The surface that this antibody comes to cover is a mostly helical patch, bordered by loops and a little strand, that mixes charged, polar and hydrophobic side chains. It belongs to a protein of the glyoxalase/bleomycin resistance protein/dioxygenase superfamily from Alphaproteobacteria. Every structure and binding outcome here is a prediction from modeled complexes, and none is measured.

The target sequence is: MAPAAGYPTLRVARPANDLAALHRFYCDGAGFSELTSFDHNGYQGLILGIPEAKWHLELLREEGVRAPRCNSDEHLLVLYMPEDQLWQTAIDRMQHHGYKPVRSHNPYWDDVGMTFEDPEGYRIVFQRRAWTL

The binder is an antibody Fv, and it starts as: VH: EVQLQQSGPELVKPGASVKMSCKASGYFFALSIMHWVKQKPGQGLEWIGYIDVLNDEIKYNEKFKGKATLTSDKSSSTAYMELSSLTSEDSAVYYCARLLFDSYWGQGTLVTVSA VL: DIVMTQSPATLSVTPGDRVSLSCRASQSVNDQLHWYRQKSHESPRLLIKYADQLDSGIPSRFSGSGSGSDFTLSINSVEPEDVGVYYCQNSNINYNTFGSGTKLEIK

Predicted structure:
Amino acid sequence: MAPAAGYPTLRVARPANDLAALHRFYCDGAGFSELTSFDHNGYQGLILGIPEAKWHLELLREEGVRAPRCNSDEHLLVLYMPEDQLWQTAIDRMQHHGYKPVRSHNPYWDDVGMTFEDPEGYRIVFQRRAWTL
Amino acid sequence: EVQLQQSGPELVKPGASVKMSCKASGYFFALSIMHWVKQKPGQGLEWIGYIDVLNDEIKYNEKFKGKATLTSDKSSSTAYMELSSLTSEDSAVYYCARLLFDSYWGQGTLVTVSA
Amino acid sequence: DIVMTQSPATLSVTPGDRVSLSCRASQSVNDQLHWYRQKSHESPRLLIKYADQLDSGIPSRFSGSGSGSDFTLSINSVEPEDVGVYYCQNSNINYNTFGSGTKLEIK
Repeated sequence: MAPAAGYPTLRVARPANDLAALHRFYCDGAGFSELTSFDHNGYQGLILGIPEAKWHLELLREEGVRAPRCNSDEHLLVLYMPEDQLWQTAIDRMQHHGYKPVRSHNPYWDDVGMTFEDPEGYRIVFQRRAWTL
Repeated sequence: EVQLQQSGPELVKPGASVKMSCKASGYFFALSIMHWVKQKPGQGLEWIGYIDVLNDEIKYNEKFKGKATLTSDKSSSTAYMELSSLTSEDSAVYYCARLLFDSYWGQGTLVTVSA
Repeated sequence: DIVMTQSPATLSVTPGDRVSLSCRASQSVNDQLHWYRQKSHESPRLLIKYADQLDSGIPSRFSGSGSGSDFTLSINSVEPEDVGVYYCQNSNINYNTFGSGTKLEIK
């Protein structure tokens, strides 16, 4: 009888051109931690997230390759933030660092959340509610 | 509920230094930005600077460089401001504040510089 | 540095009056302009953020307008509890400044 398998850790991986600008957006702005980074064989990477979370974002710059700008306003990272002051603090940080919210493609995200676009066209939503089944 | 509780009034002599505190509760202090503001009696508000508690980055109003020193302690959820080389021009109420999307202010710390 | 100039310095009014307070920035601040009221012996209270967004719990008689370098706070029917000093504030990632203030008094 095999033991129950653990749930997987989620990595969202994206191509990137300007890791410094993206580090400012996600770390200084959104409050993510740099969990690790690497620079090896023409690849530079940032691994960003929250240390205790089961997910992280990888931003990867490949030498000699220009990453395309995100071509869809519907490609979202969504963080559900049921703690009102965590949501407020995230919005304060983004606006303090000069990032303005954008209107979401799906207006559902604008009802109780705010959407921001990173320097390379990818979007993050801070959703001011719990998510439950 | 967000609260910013500042340290009590200070009566100090010219040339001395004073360090005041602002204890935060009811939110995620370690991810936040704390501003400091001066108000002389009967006068307007003067922005001193901020500290980004997350990364310890600090910005000062040029008028307060060398006068004010901002620090924070994540473990106690407390921001600090130290004023050095005090003169009568430093006699004021000093506020800590969150200023942007929702604004919260401490009650102020009165500093009186008297010979 | 951005200088925020408020006018008038003092405004004496009768309850029910419609009033406008002016704030001018020495250079464009886009919509990074906020309004506070400070009542006697109290900490400042945010009224309007980003030029025209009313803060939660602020009466609808307050409104804001303007962009760039010229901003206005309006009170469409002044009430006695509106006495105090009104400050505009520029927010900028490199620098913040408060205006000189406008004192609102009841005759």

Residues are numbered sequentially along each chain, without an antibody numbering scheme. Each trial mutates the best design so far, called the template, and is judged against it. The starting design has no reliably modeled position on the target.

Trial 1 changes heavy-chain Tyr27 to His in CDR-H1, Leu54 to Tyr in CDR-H2 and Asp102 to Glu in CDR-H3. The predicted effect on binding is negative. Together the mutations shrink an aromatic ring, replace a branched side chain with a ring and lengthen an acid. Neither design docks convincingly, so contacts cannot explain the decline, and no single mutation can be blamed. The template stays as it is.

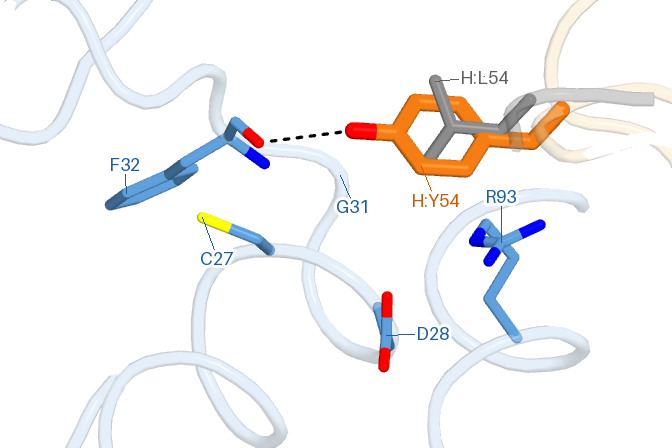
Heavy-chain Leu54 to Tyr is shown near target Cys27, Asp28, Gly31, Phe32 and Arg93, with the old side chain gray, the new one orange and target residues blue. Here and below, any dashes link polar atoms that lie close in one sampled model; the text goes by what most predictions agree on, which may be fewer bonds.

Trial 2 changes heavy-chain Arg98 to Lys at the base of CDR-H3. Carrying this mutation, the binder is expected to bind less well than the template. Lysine keeps the positive charge but lacks the flat guanidinium group that lets arginine donate hydrogen bonds in several directions. That may matter, though there is no dependable complex in which to check. Arg98 is retained.

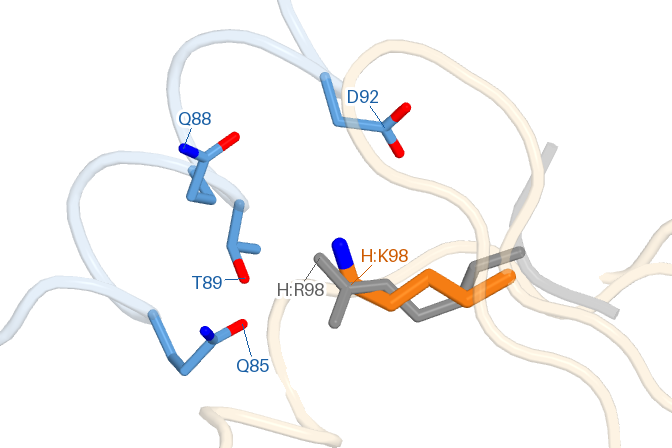
Heavy-chain Arg98 to Lys is shown near target Gln85, Gln88, Thr89 and Asp92.

Trial 3 tests heavy-chain Tyr27 to Phe on its own, and the computed verdict is detrimental. Only a hydroxyl is removed, which suggests that this group is useful to the loop or the interface. With the docking still uncertain, no contact accounts for the result. Tyr27 stays.

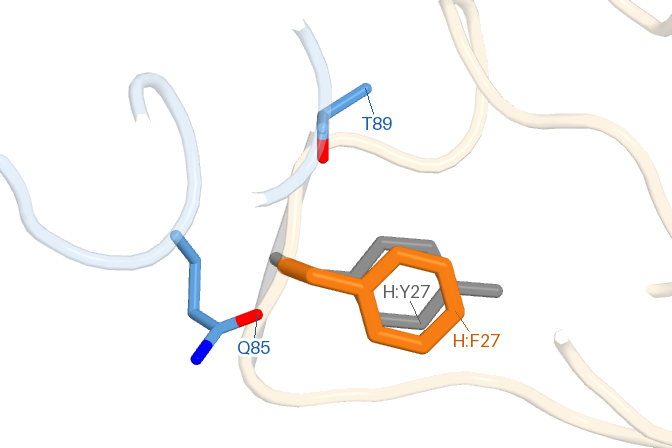
Heavy-chain Tyr27 to Phe is shown near target Gln85 and Thr89.

Trial 4 changes light-chain Asn94 to Gly in CDR-L3. Its effect on predicted binding is positive. The binder now settles into a credible position, with Gly94 just brushing target His96. So light a touch hardly explains the gain. More plausibly, removing the side chain clears room or lets the loop take a shape that glycine reaches easily. This variant becomes the template, and its contacts give us something to reason from.

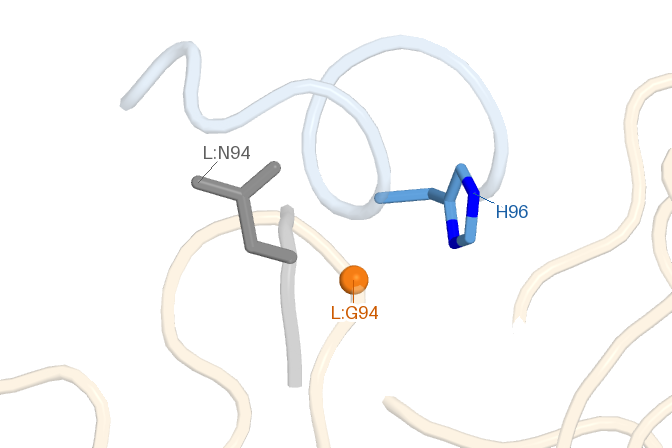
Light-chain Asn94 to Gly is shown beside target His96, with the old binder laid onto the new pose.

Trial 5 changes heavy-chain Leu54 to Phe, and the binder carrying it is predicted to be impaired relative to the template. Leu54 rests against target Arg93, whose long side chain offers a surface for hydrophobic packing. With phenylalanine the docking becomes uncertain again. A rigid, wider ring probably fits this spot less well than leucine, so Leu54 is kept.

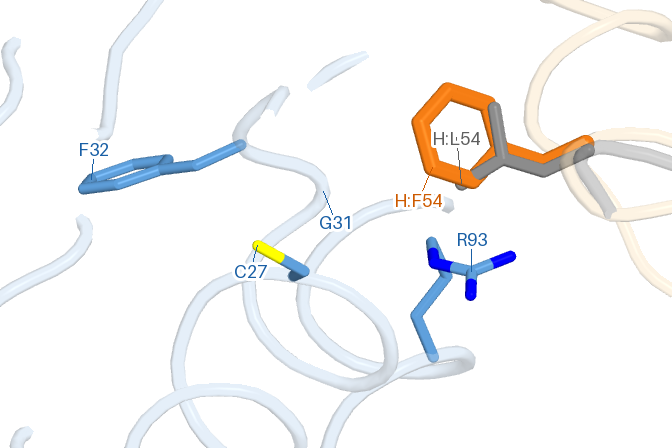
Heavy-chain Leu54 to Phe is shown near target Cys27, Gly31, Phe32 and Arg93.

Trial 6 evaluates heavy-chain Asp52 to Lys in CDR-H2, and the predicted verdict is strongly detrimental. Asp52 forms a salt bridge with target Arg93, whereas the variant finds no dependable placement. Reversing the charge removes that attraction and would put like charges side by side, a likely cause of the large loss. The template keeps its aspartate.

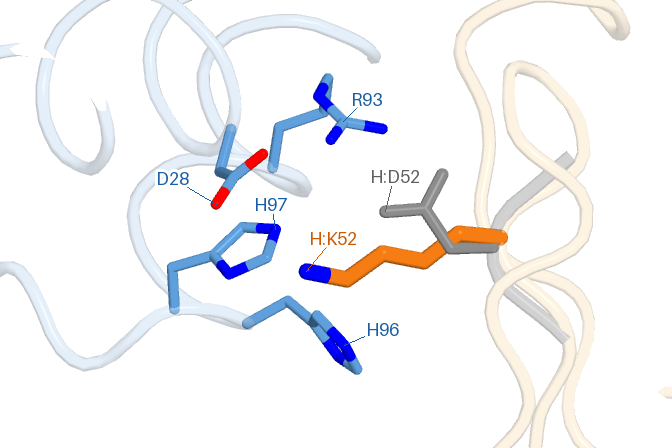
Heavy-chain Asp52 to Lys is shown near target Asp28, Arg93, His96 and His97, with the variant laid onto the earlier design's pose.

Trial 7 changes heavy-chain Leu54 to Pro. The modeled effect on binding is sharply negative. The leucine's packing against target Arg93 gives way to a complex too uncertain to read. Proline has less reach and also constrains the backbone, which could distort the loop that holds heavy-chain Asp52. Leucine remains, apparently offering a fit that neither proline nor an aromatic ring reproduces.

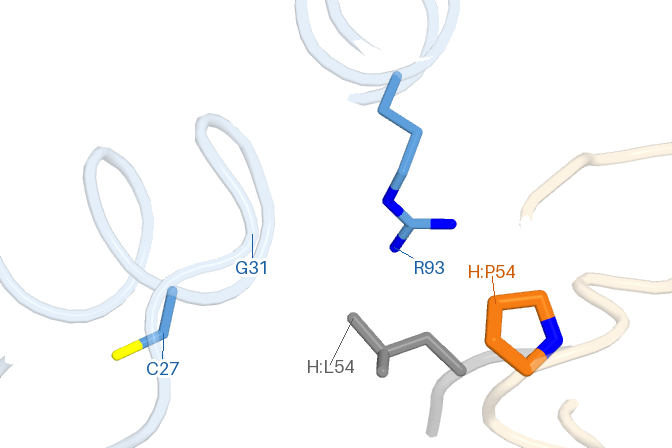
Heavy-chain Leu54 to Pro is shown near target Cys27, Gly31 and Arg93.

Trial 8 changes heavy-chain Ser32 to Trp in CDR-H1. With it, the binder is expected to be much weaker than the template. Ser32 only grazes target Thr89 and Arg93, and the tryptophan variant has no well-defined docking. A faint contact need not mean there is space to fill: the serine probably lies too close to the target helix to be replaced by a bulky indole. The mutation is dropped.

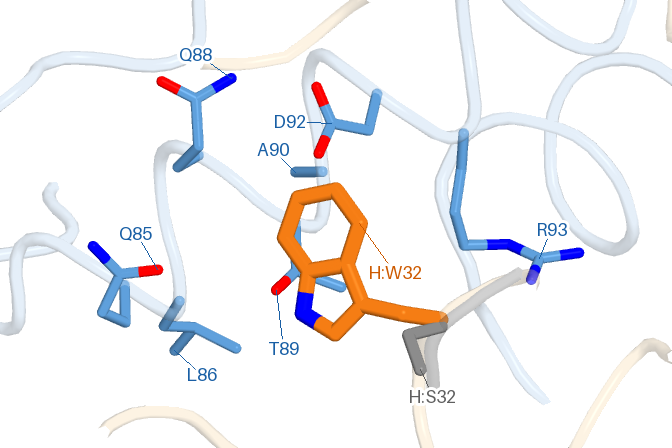
Heavy-chain Ser32 to Trp is shown along the target helix bearing Gln85, Thr89, Asp92 and Arg93, with the variant laid onto the earlier design's pose.

Trial 9 combines heavy-chain Ile33 to Asn in CDR-H1, heavy-chain Asn55 to Trp in CDR-H2 and light-chain Gly94 to Thr. The computed verdict is highly detrimental. In the template, Ile33 packs against target His96, Asn55 lightly touches target Asp28 and Arg93, and Gly94 skims target His96. The variant cannot be placed with confidence. Lost hydrophobic packing, added bulk or a stiffer CDR-L3 could each contribute, and this trial cannot separate them. None of the mutations is carried forward.

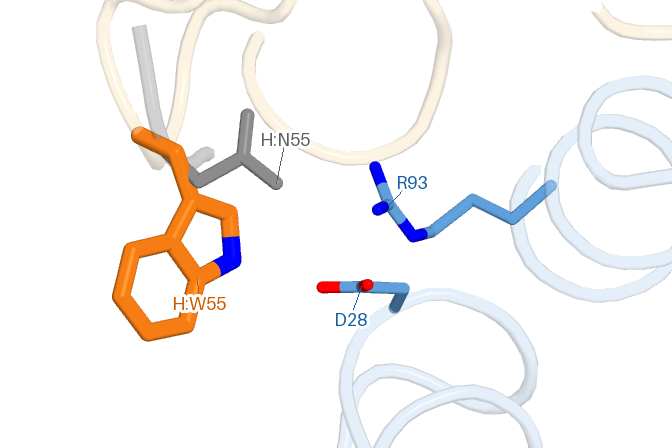
Heavy-chain Asn55 to Trp is shown near target Asp28 and Arg93, with the variant laid onto the earlier design's pose.

Trial 10 changes heavy-chain Asp102 to Pro, with a strongly negative effect on predicted binding. Asp102 lies against target Gln88 and forms a salt bridge with target Arg128, while the variant has no trustworthy position. Proline removes the charge, but it also removes a backbone NH and restricts the shape of CDR-H3. The loss therefore does not show that an acid is required here. The template is unchanged.

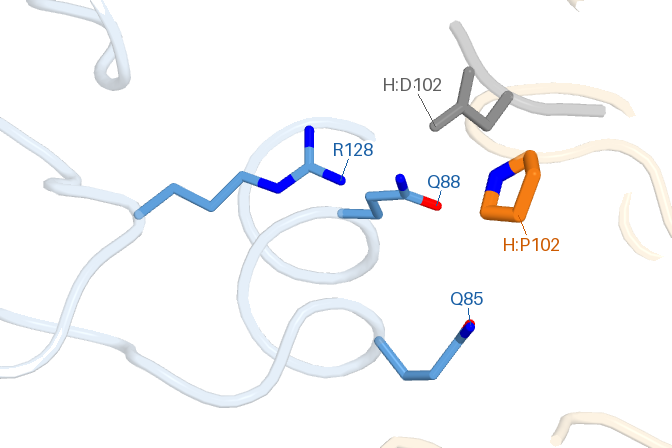
Heavy-chain Asp102 to Pro is shown near target Gln85, Gln88 and Arg128.

Trial 11 changes heavy-chain Ile33 to Tyr. Carrying it, the binder is predicted to be severely impaired compared with the template. Isoleucine packs against target His96, and with tyrosine the binder no longer docks reliably. The longer ring may crowd a space that suits a compact hydrophobic side chain, a preference that would also fit the earlier variant containing asparagine here. Ile33 stays.

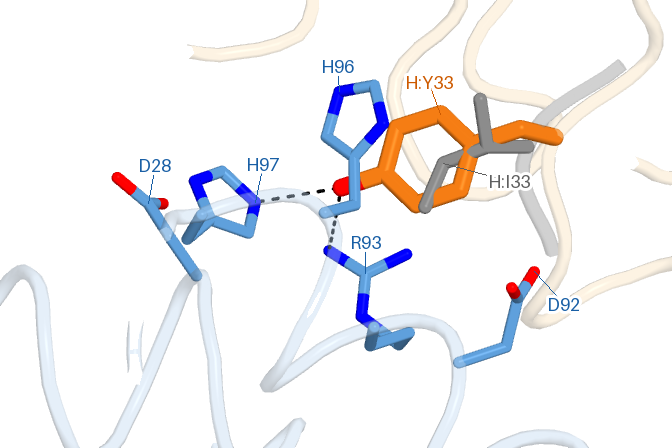
Heavy-chain Ile33 to Tyr is shown near target Asp28, Asp92, Arg93, His96 and His97.

Trial 12 tests heavy-chain Phe101 to Ala in CDR-H3, and the modeled verdict is detrimental. The phenyl ring covers target Ile91 and Met114, a hydrophobic spot where helix meets strand. The alanine variant's placement is uncertain, and a methyl group is presumably too small to bury that surface. The ring is retained.

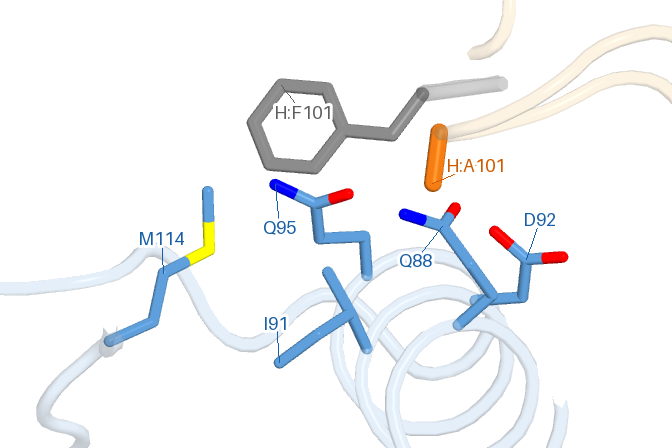
Heavy-chain Phe101 to Ala is shown near target Gln88, Ile91, Asp92, Gln95 and Met114.

Trial 13 changes heavy-chain Leu100 to Tyr in CDR-H3. The expected effect on binding is positive. Leucine packs against target Gln95 and His96, whereas tyrosine concentrates on His96, both packing against it and hydrogen bonding to it. Histidine is aromatic and polar, so a ring with a hydroxyl is a natural partner, and this probably explains the gain. The improvement comes even though heavy-chain Asp102 loses its salt bridge with target Arg128. This variant is the new template.

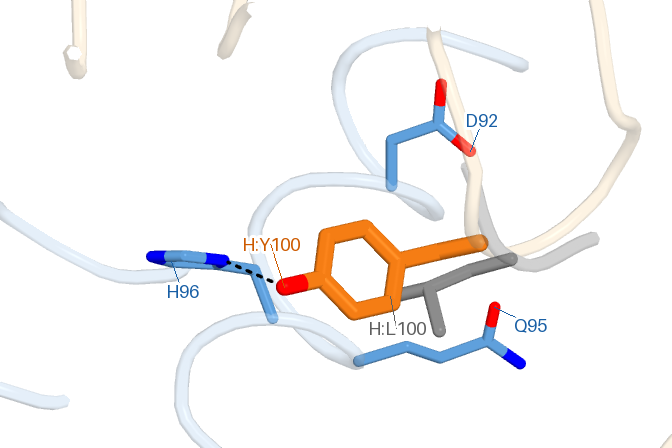
Heavy-chain Leu100 to Tyr is shown near target Asp92, Gln95 and His96.

Trial 14 combines heavy-chain Phe101 to Tyr, heavy-chain Asp102 to Thr and, in CDR-L3, light-chain Asn96 to Leu. With these mutations, the binder is predicted to be greatly improved over the template. Tyr101 keeps the phenylalanine's packing on target Trp87, Ile91 and Met114, along with its backbone hydrogen bonds to target Asp92 and Gln95. It adds packing on target Gln88 and Arg128 and a hydrogen bond to that arginine. Thr102 gives up the aspartate's hydrogen bond to target Gln88 and now just grazes it. Light-chain position 96 makes no persistent target contact before or after.

Elsewhere, heavy-chain Arg98 gains a hydrogen bond to target Thr89 and heavy-chain Tyr100 picks up packing on target Gln95, while light-chain Tyr50 loses its hydrogen bond to that glutamine. Tyr101 offers an appealing explanation, since it preserves hydrophobic cover while reaching a polar neighbor, but no variant isolates its share. All three mutations are adopted.

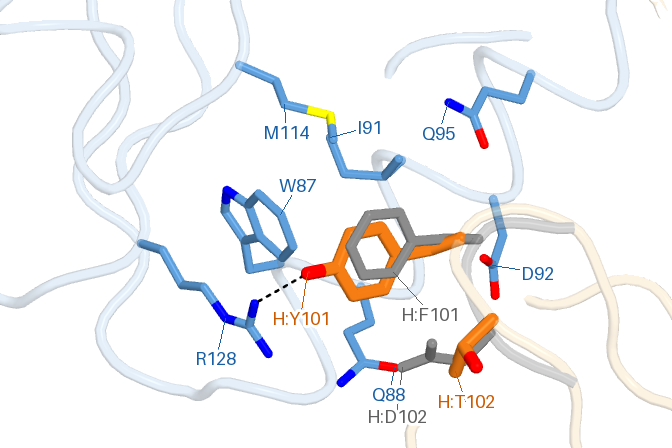
Heavy-chain Phe101 to Tyr and Asp102 to Thr are shown near target Trp87, Gln88, Ile91, Asp92, Gln95, Met114 and Arg128.

This design is the best overall, with a confidently modeled interface and far better predicted binding than the start. It carries heavy-chain Tyr100, Tyr101 and Thr102 and light-chain Gly94 and Leu96.

Its sequence is: VH: EVQLQQSGPELVKPGASVKMSCKASGYFFALSIMHWVKQKPGQGLEWIGYIDVLNDEIKYNEKFKGKATLTSDKSSSTAYMELSSLTSEDSAVYYCARLYYTSYWGQGTLVTVSA VL: DIVMTQSPATLSVTPGDRVSLSCRASQSVNDQLHWYRQKSHESPRLLIKYADQLDSGIPSRFSGSGSGSDFTLSINSVEPEDVGVYYCQNSNIGYLTFGSGTKLEIK

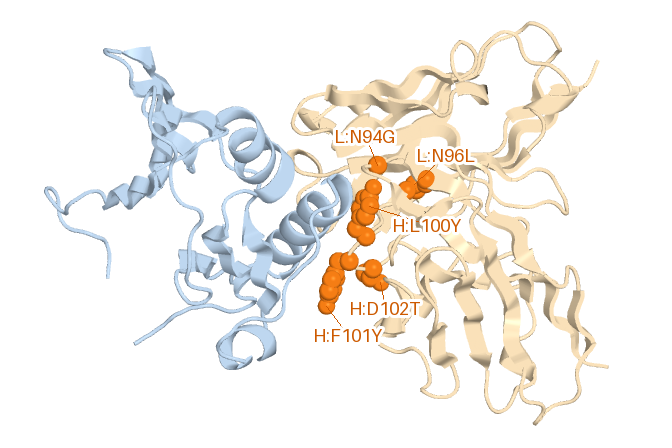
The whole final complex is shown with the target pale blue, the binder pale orange and the side chains that differ from the start as orange spheres.

The predictions favor a binder that follows the target helix from Gln85 to His97, with CDR-H3 at the center. They favor an aromatic ring at heavy-chain 101 over target Ile91 and Met114, and tyrosine at heavy-chain 100 against target His96. Heavy-chain Arg98 pairs with target Asp92 and hydrogen bonds to target Gln85 and Thr89, a spread of partners that may explain its advantage over lysine. Target Arg93 is best met by an acid at heavy-chain 52 and leucine at heavy-chain 54, with a compact hydrophobic residue at heavy-chain 33 and a small one at heavy-chain 32. Glycine is favored at light-chain 94, whose backbone hydrogen bonds to the backbone of target His96 in the final model. At the edges, heavy-chain Tyr27 and Phe28 cover target Gln85, and light-chain Asp31 pairs with target Lys100.

The same predictions argue against a positive charge at heavy-chain 52, large rings at heavy-chain 32, 33 or 54, proline at heavy-chain 54 or 102, and removing the ring at heavy-chain 101 or the hydroxyl at heavy-chain 27. An acid at heavy-chain 102 appears dispensable, at least alongside the other final mutations.